Interviewer: The target is the TRAM domain of ribosomal protein uS12 methylthiotransferase RimO, from Polaromonas naphthalenivorans: QQRVGATMQVLVDHAPALGRKGGTGRSYADAPEIDGVVKLLPPEKISKTMKVGEFTRARIVGVQGHDLIAVPV

The starting antibody Fv is: VH: EVQLVESGGGLVQPGGSLRLSCAASGFSIGYGQIHWVRQAPGKGLEWVASILAFYNVKSYADSVKGRFTISADTSKNTAYLQMNSLRAEDTAVYYCARTVFKYDENTSLAFHYWGQGTLVTVSS VL: DIQMTQSPSSLSASVGDRVTITCRASQSIDDNLAWYQQKPGKAPKLLIYSASSLESGVPSRFSGSRSGTDFTLTISSLQPEDFATYYCQQLWGTVHTFGQGTKVEIK

Predicted complex (target, then binder):
């Protein structure tokens, strides 16, 4: 909850894609307070492709249970 | 052209209910966030509720929790505000607004687009 | 919840004056602050995002700045069309709080 509005590094597990396909990742920092996944919002327009196993920066925009909701930036 | 059009306002007695609609065009409400903001006559802006439609994540101001419900129907590209147990202090113009998330850019949170508002009057 | 204290509540100024409006957040919000202009009978319009970034199409006489939890909107040379009410808004967390507003009247 204190992280909404912050930007963090996310290790991509499933890349988001056009056609309303969200993605998932994990916090790059092994912080104990993050025990869920980071859910990535789908792109509205064509953008750079994210690759599974790579890091991306993402802005946290919401919380759902233990999971964070983020937008890659 | 991005457009947000509110409807459903009107006169209602205390304790009554209304459902407001925010019809969107020029974008899908499944991207970004939709918000409701109200403004009582002669008063300032008050954030009411927000929805992140893709994951159905909702948040509410304390003043409306338990009485108001925000929702979205992506097939109709429309967001809603169901208002129950209305009180005189809920009298306001209700705006819907949109936050745009710019993928792979320095995305800044703000309410980028606003509708023109719909008036709700709660009076005996 | 984060409180936004905006001041002054109103001011009168002449065309050409430098006008300064401030908001203070009750806790750190980093740069998660926006400024809006609202004219009578109209919806608000975004002016500044990320505390200091000018929205596209907004005149360059508008600027925003931050010092810690203190935020400032400046109009460098007030124009007749700047008669309006101005609001700050914090966007840290899931609750999005507006300041109380500042009404700017042109003498």
């Amino acid at each position: 909850q204190q992280r909404v509005g912050a930007t963090m590094q996310v290790l991509v597990d499933h890349a988001p894609a056009l056609g309303r396909k969200g993605g998932t990742g994990r916090s790059y920092a092994d912080a104990p307070e993050i025990d869920g996944v980071v859910k990535l919002l789908p792109p509205e327009k064509i953008s750079k492709t994210m690759k599974v196993g790579e890091f991306t920066r993402a802005r946290i925009v919401g919380v759902q249970g233990h999971d964070l909701i983020a937008v890659p930036v | 052209e991005v457009q947000l059009v509110e409807s459903g306002g009107g006169l209602v007695q205390p304790g009554g209910s209304l459902r407001l609609s925010c019809a969107a065009s020029g974008f899908s409400i499944g991207y970004g966030q939709i918000h409701w903001v109200r403004q009582a006559p002669g008063k300032g802006l008050e954030w009411v509720a927000s929805i992140l439609a893709f994951y159905n994540v909702k948040s509410y101001a304390d003043s409306v929790k338990g009485r108001f419900t925000i929702s979205a129907d992506t097939s109709k590209n429309t967001a809603y505000l169901q208002m129950n147990s209305l009180r005189a202090e809920d009298t306001a113009v209700y705006y819907c607004a949109r936050t745009v998330f710019k993928y792979d850019e320095n995305t800044s949170l703000a309410f980028h687009y606003w509708g023109q508002g719909t008036l709700v009057t709660v009076s005996s | 919840d984060i409180q936004m204290t905006q001041s002054p509540s109103s001011l009168s100024a002449s065309v050409g004056d430098r006008v300064t409006i401030t908001c203070r957040a009750s806790q750190s919000i980093d740069d998660n602050l926006a400024w809006y202009q609202q004219k009578p009978g109209k919806a608000p319009k975004l002016l500044i995002y990320s505390a200091s970034s000018l929205e596209s199409g907004v005149p360059s006489r508008f600027s925003g700045s931050r010092s810690g939890t203190d935020f400032t909107l400046t109009i460098s040379s007030l124009q007749p069309e700047d008669f309006a009410t101005y609001y700050c808004q914090q966007l840290w967390g899931t609750v999005h709080t507006f300041g109380q507003g500042t009404k700017v009247e042109i003498k």

Designer: All structures and outcomes here are computed predictions, not measurements.

Interviewer: Numbering each chain sequentially, suppose VH has aspartate in place of Gly30 and arginine in place of Lys102. Is the predicted binding poorer?

Designer: No, better, and this mutant becomes the incumbent. Glycine has no steady contact, whereas VH Asp30, in CDR-H1, forms a salt bridge with the target's Arg20. VH Arg102 makes no lasting contact. The charge pair is the likelier cause, though the substitutions come together.

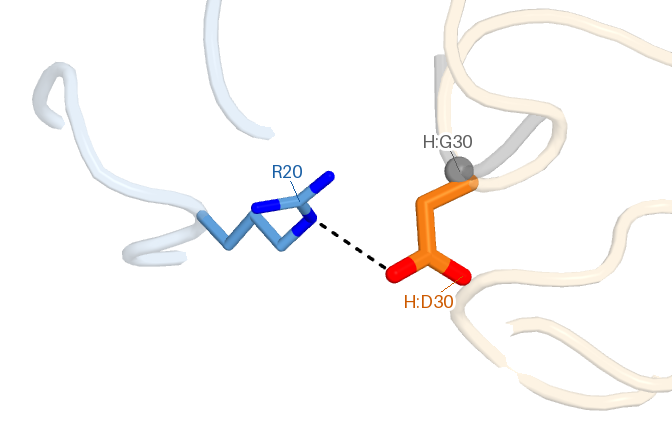
Aspartate in place of VH Gly30 beside target Arg20, with the old residue gray, the new orange and the target blue. Each close-up shows one of several predicted models, with close polar atoms joined by dashes; only those that persist from model to model count as bonds in the text.

Interviewer: With isoleucine in place of VH Phe101 and serine in place of VH Tyr103, is predicted binding better, worse or the same?

Designer: Worse. In CDR-H3, isoleucine keeps phenylalanine's contacts with target Leu41, Val61 and Val71. Serine loses tyrosine's packing on target Pro42 and Pro43 and its hydrogen bonds to the backbone, and salt bridges elsewhere disappear. Serine is probably too small, though either substitution may contribute.

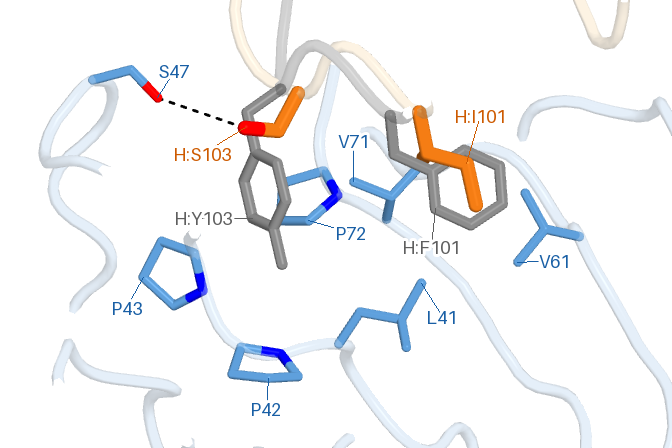
VH Ile101 and Ser103 with target Leu41, Pro42, Pro43, Val61 and Val71.

Interviewer: Is a mutant with arginine in place of VH Phe54 and valine in place of VL Gly93 expected to bind less or more avidly?

Designer: Far less avidly, in the prediction. VH Phe54 rests against target Arg20, Leu41 and Pro42, and VL Gly93 hydrogen-bonds to target Val4, backbone to backbone. The mutant cannot be placed reliably, so charge repulsion from Arg20 or crowding by valine is only conjecture.

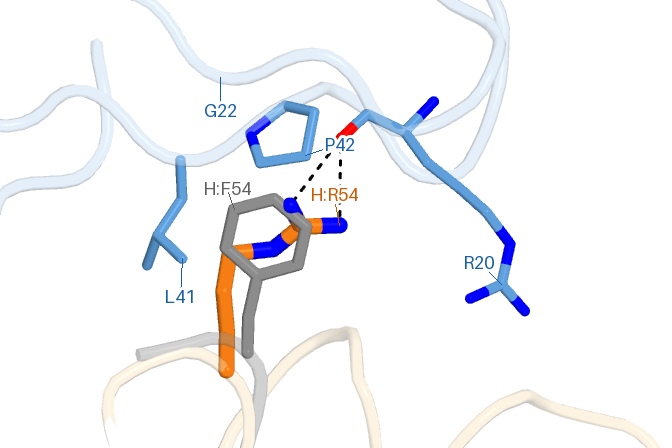
Arginine in place of VH Phe54, with target Arg20, Leu41 and Pro42.

Interviewer: Suppose histidine stands in place of VH Asp104. Does the modelled binding suffer?

Designer: No, it is about as good as before. Aspartate only grazes target Pro72 and Val73. Histidine lies against target Lys48 and Pro72 and bonds to the latter's backbone, without evident benefit. The incumbent stays.

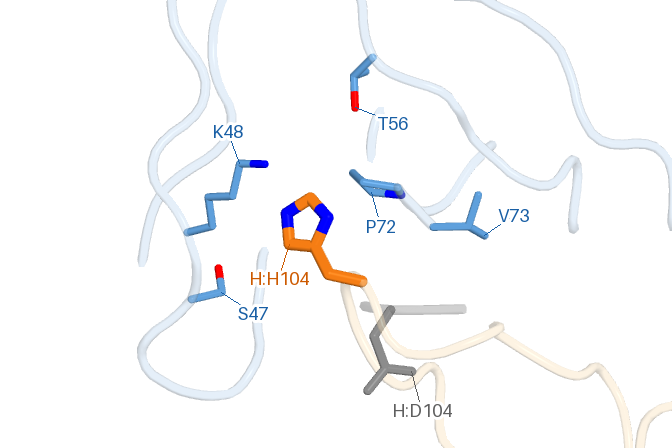
Histidine in place of VH Asp104, with target Lys48, Pro72 and Val73.

Interviewer: Is methionine in place of VH Tyr55, with lysine in place of VH Glu105, predicted to be better, worse or the same?

Designer: About the same, so neither is kept. Methionine retains contact with target Lys39, Ile69 and Gln64, but loses Leu41 and tyrosine's hydrogen bond to the Leu40 backbone. That bond looks dispensable. VH position 105 just brushes target Val73 with either charge.

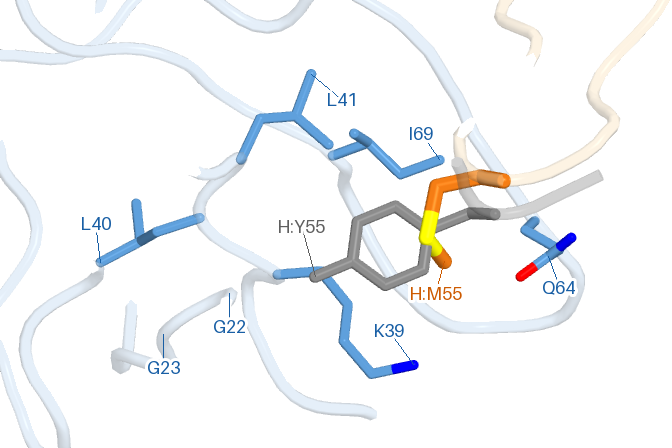
Methionine in place of VH Tyr55, with target Lys39, Leu40, Leu41, Gln64 and Ile69.

Interviewer: Does arginine in place of VH Tyr31, with tyrosine in place of VH Leu109, raise or lower predicted avidity?

Designer: It lowers it greatly. VH Tyr31 covers target Arg20 and Pro42 through Glu44, where arginine makes only glancing contact. VH Tyr109 leans on target Arg59 instead of leucine's partner, Val61, and VH Thr107 loses its hydrogen bond to Arg59. Either disruption could be responsible.

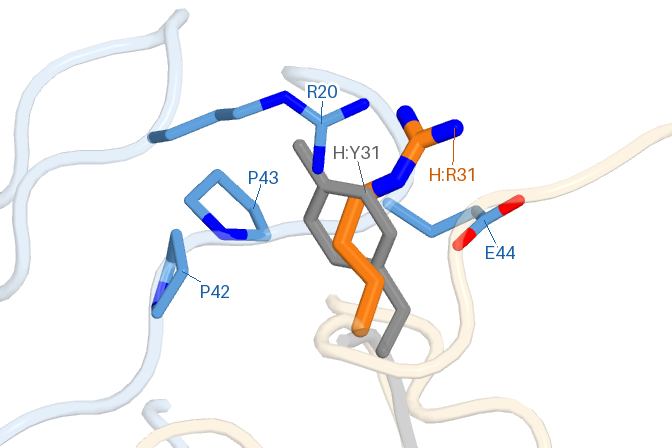
Arginine in place of VH Tyr31, with target Arg20, Pro42, Pro43 and Glu44.

Interviewer: Suppose we have tryptophan in place of VH Asp104 and tyrosine in place of VL Trp92. Is that a poorer binder in the prediction?

Designer: No, it is about level, and the incumbent stands. VH Trp104 reaches well beyond aspartate, onto target Lys48, Met50, Thr56 and Pro72. VL Tyr92 gives up tryptophan's packing on target Gly5 and Ala6. A gain may offset a loss, or both may matter little.

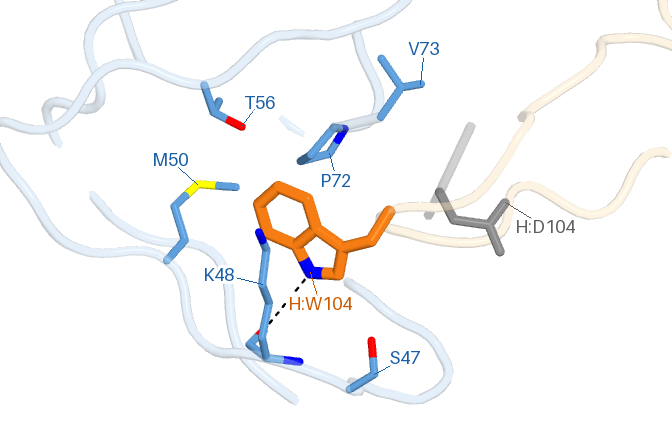
Tryptophan in place of VH Asp104, with target Lys48, Met50, Thr56 and Pro72.

Interviewer: Is predicted binding better, worse or the same with tyrosine in place of VH Phe54?

Designer: Much the same, so phenylalanine stays. The ring still meets target Arg20, Leu41 and Pro42. Tyrosine adds hydrogen bonds to the backbone of target Arg20 and Gly22, but these may only repay the cost of stripping away water.

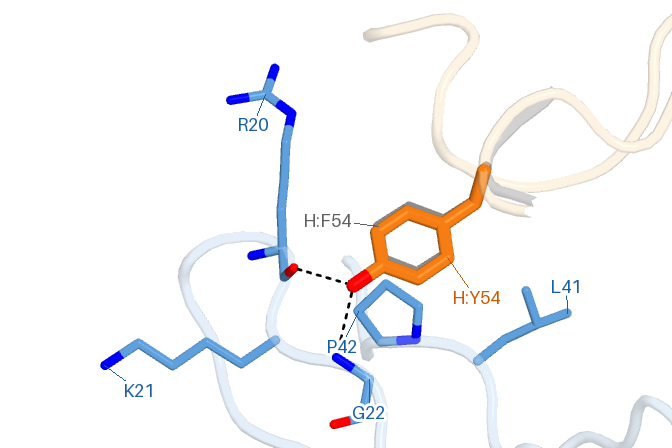
Tyrosine in place of VH Phe54, with target Arg20, Gly22, Leu41 and Pro42.

Interviewer: With leucine in place of VH Tyr55, does the modelled antibody bind less or more avidly?

Designer: More avidly, by the prediction, making this the new incumbent. Leucine drops the hydrogen bond to target Leu40 but keeps the packing on Lys39, Leu41 and Ile69 and the backbone bond to Gln64. VH Glu105 also gains a backbone bond to target Val73. A compact, branched side chain seems to suit this greasy patch, holding Leu41 where methionine does not.

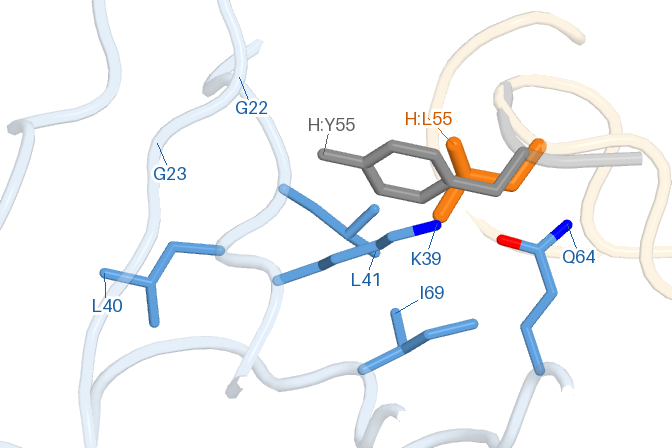
Leucine in place of VH Tyr55, with target Lys39, Leu41, Gln64 and Ile69.

Interviewer: Suppose leucine also stands in place of VH Phe54. Is predicted binding poorer?

Designer: Yes, poorer. Leucine keeps target Pro42 but loses Arg20, and the salt bridge between VL Asp31 and target Arg59 disappears. Since tyrosine is tolerated, an aromatic face against Arg20 probably matters.

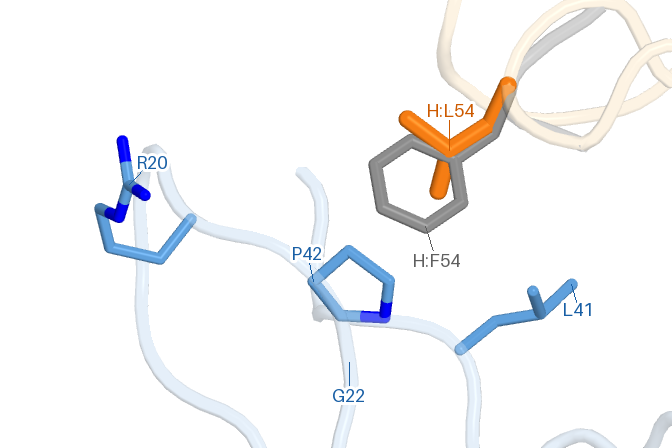
Leucine in place of VH Phe54, with target Arg20 and Pro42.

Interviewer: Is asparagine in place of VH Leu109, with leucine in place of VL Gly93, predicted to be better, worse or the same?

Designer: Much worse. Polar asparagine abandons the hydrophobic contact with target Val61. VL Leu93 keeps the backbone bond to target Val4 and adds contact with Gln2, while VH Tyr103 loses some of its hold. Both positions also figure in earlier large drops, but neither is changed alone.

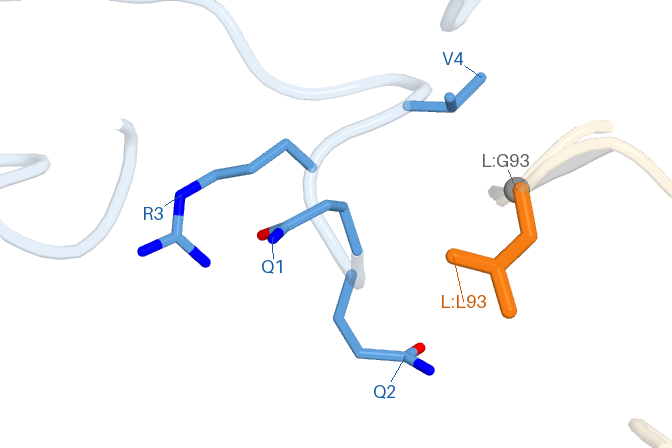
Leucine in place of VL Gly93, with target Gln2 and Val4.

Interviewer: Does methionine in place of VH Phe101, with valine in place of VH Glu105, make predicted binding less or more avid?

Designer: Less avid. Methionine reaches target Val61 and Val71 but misses Leu41, and valine loses the backbone bond to target Val73. The rigid ring may span this hydrophobic surface better, though the two effects cannot be separated.

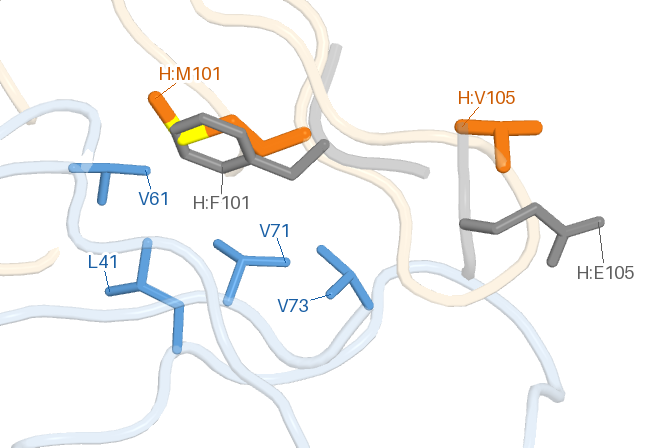
VH Met101 and Val105 with target Leu41, Val61, Val71 and Val73.

Interviewer: Suppose glycine returns in place of VH Asp30, with tyrosine in place of VL Trp92. Is the modelled binder poorer?

Designer: Yes, far poorer. The salt bridge to target Arg20 goes, as does the packing on target Gly5 and Ala6. That same tyrosine is tolerated alongside VH Trp104, which points toward the lost aspartate without proving it.

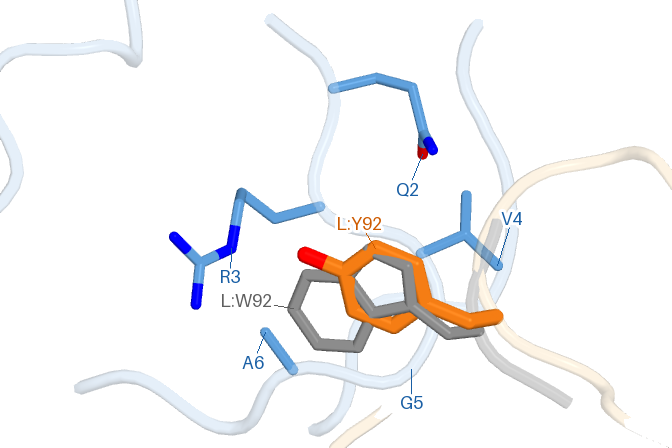
Tyrosine in place of VL Trp92, with target Arg3, Val4, Gly5 and Ala6.

Interviewer: With arginine in place of VH Val57 and glycine in place of VH Asp104, is predicted binding better, worse or the same?

Designer: Far worse. Arginine keeps target Gln64 and bonds to the Val63 backbone, but loses valine's contact with Ile69. Glycine gains a backbone bond to target Pro72, yet may loosen CDR-H3. Lost hydrophobic packing and added flexibility are both plausible causes.

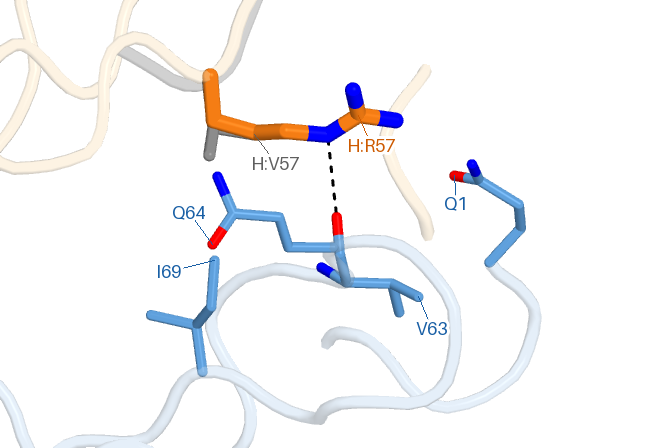
Arginine in place of VH Val57, with target Val63, Gln64 and Ile69.

Interviewer: Does histidine in place of VH Tyr103 give less or more avid binding in the prediction?

Designer: About equally avid, so tyrosine stays. Histidine loses the hydrogen bonds to target Leu41 and Pro42 but still sits against Pro43, Val71 and Pro72. Compared with the serine mutant, this suggests the ring matters more than the hydroxyl.

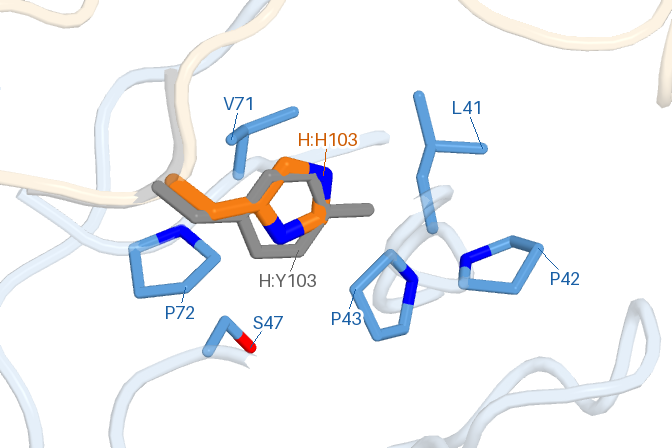
Histidine in place of VH Tyr103, with target Leu41, Pro42, Pro43, Val71 and Pro72.

Interviewer: Which design is best overall?

Designer: The one carrying VH Asp30, Leu55 and Arg102, predicted to bind far better than the start: VH: EVQLVESGGGLVQPGGSLRLSCAASGFSIDYGQIHWVRQAPGKGLEWVASILAFLNVKSYADSVKGRFTISADTSKNTAYLQMNSLRAEDTAVYYCARTVFRYDENTSLAFHYWGQGTLVTVSS VL: DIQMTQSPSSLSASVGDRVTITCRASQSIDDNLAWYQQKPGKAPKLLIYSASSLESGVPSRFSGSRSGTDFTLTISSLQPEDFATYYCQQLWGTVHTFGQGTKVEIK

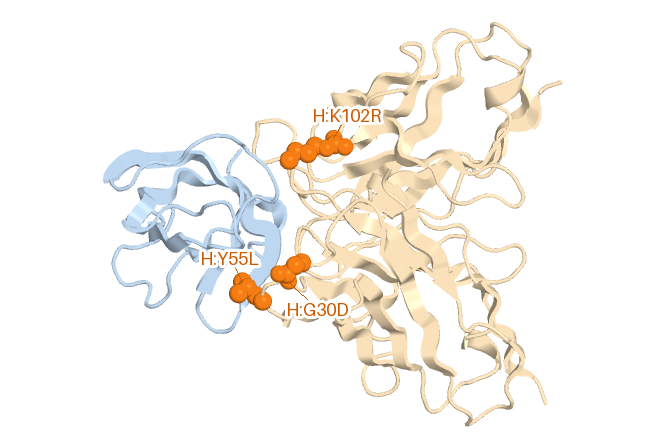
The final complex, with the target pale blue, the binder pale orange and the changed side chains as orange spheres.

Interviewer: What does this target want from a binder?

Designer: The predictions favor hydrophobic cover over target Leu41, Val61, Ile69 and Val71, supplied by VH Leu55, Val57, Phe101 and Leu109. They favor rings at VH 31, 54 and 103, around target Pro42 and Pro43. Opposite charges border this core: VH Asp30 with target Arg20, VH Arg98 with target Glu44, and VL Asp31 with target Arg59. VL Trp92 and Gly93 hold target Val4 through Ala6.

They disfavor leucine at VH 54 and, on evidence from paired substitutions, arginine at VH 31, 54 or 57, serine at VH 103, replacing VH Leu109 and enlarging VL Gly93. Extra contacts at VH 104 and extra hydrogen bonds at VH 54 bring no clear predicted gain.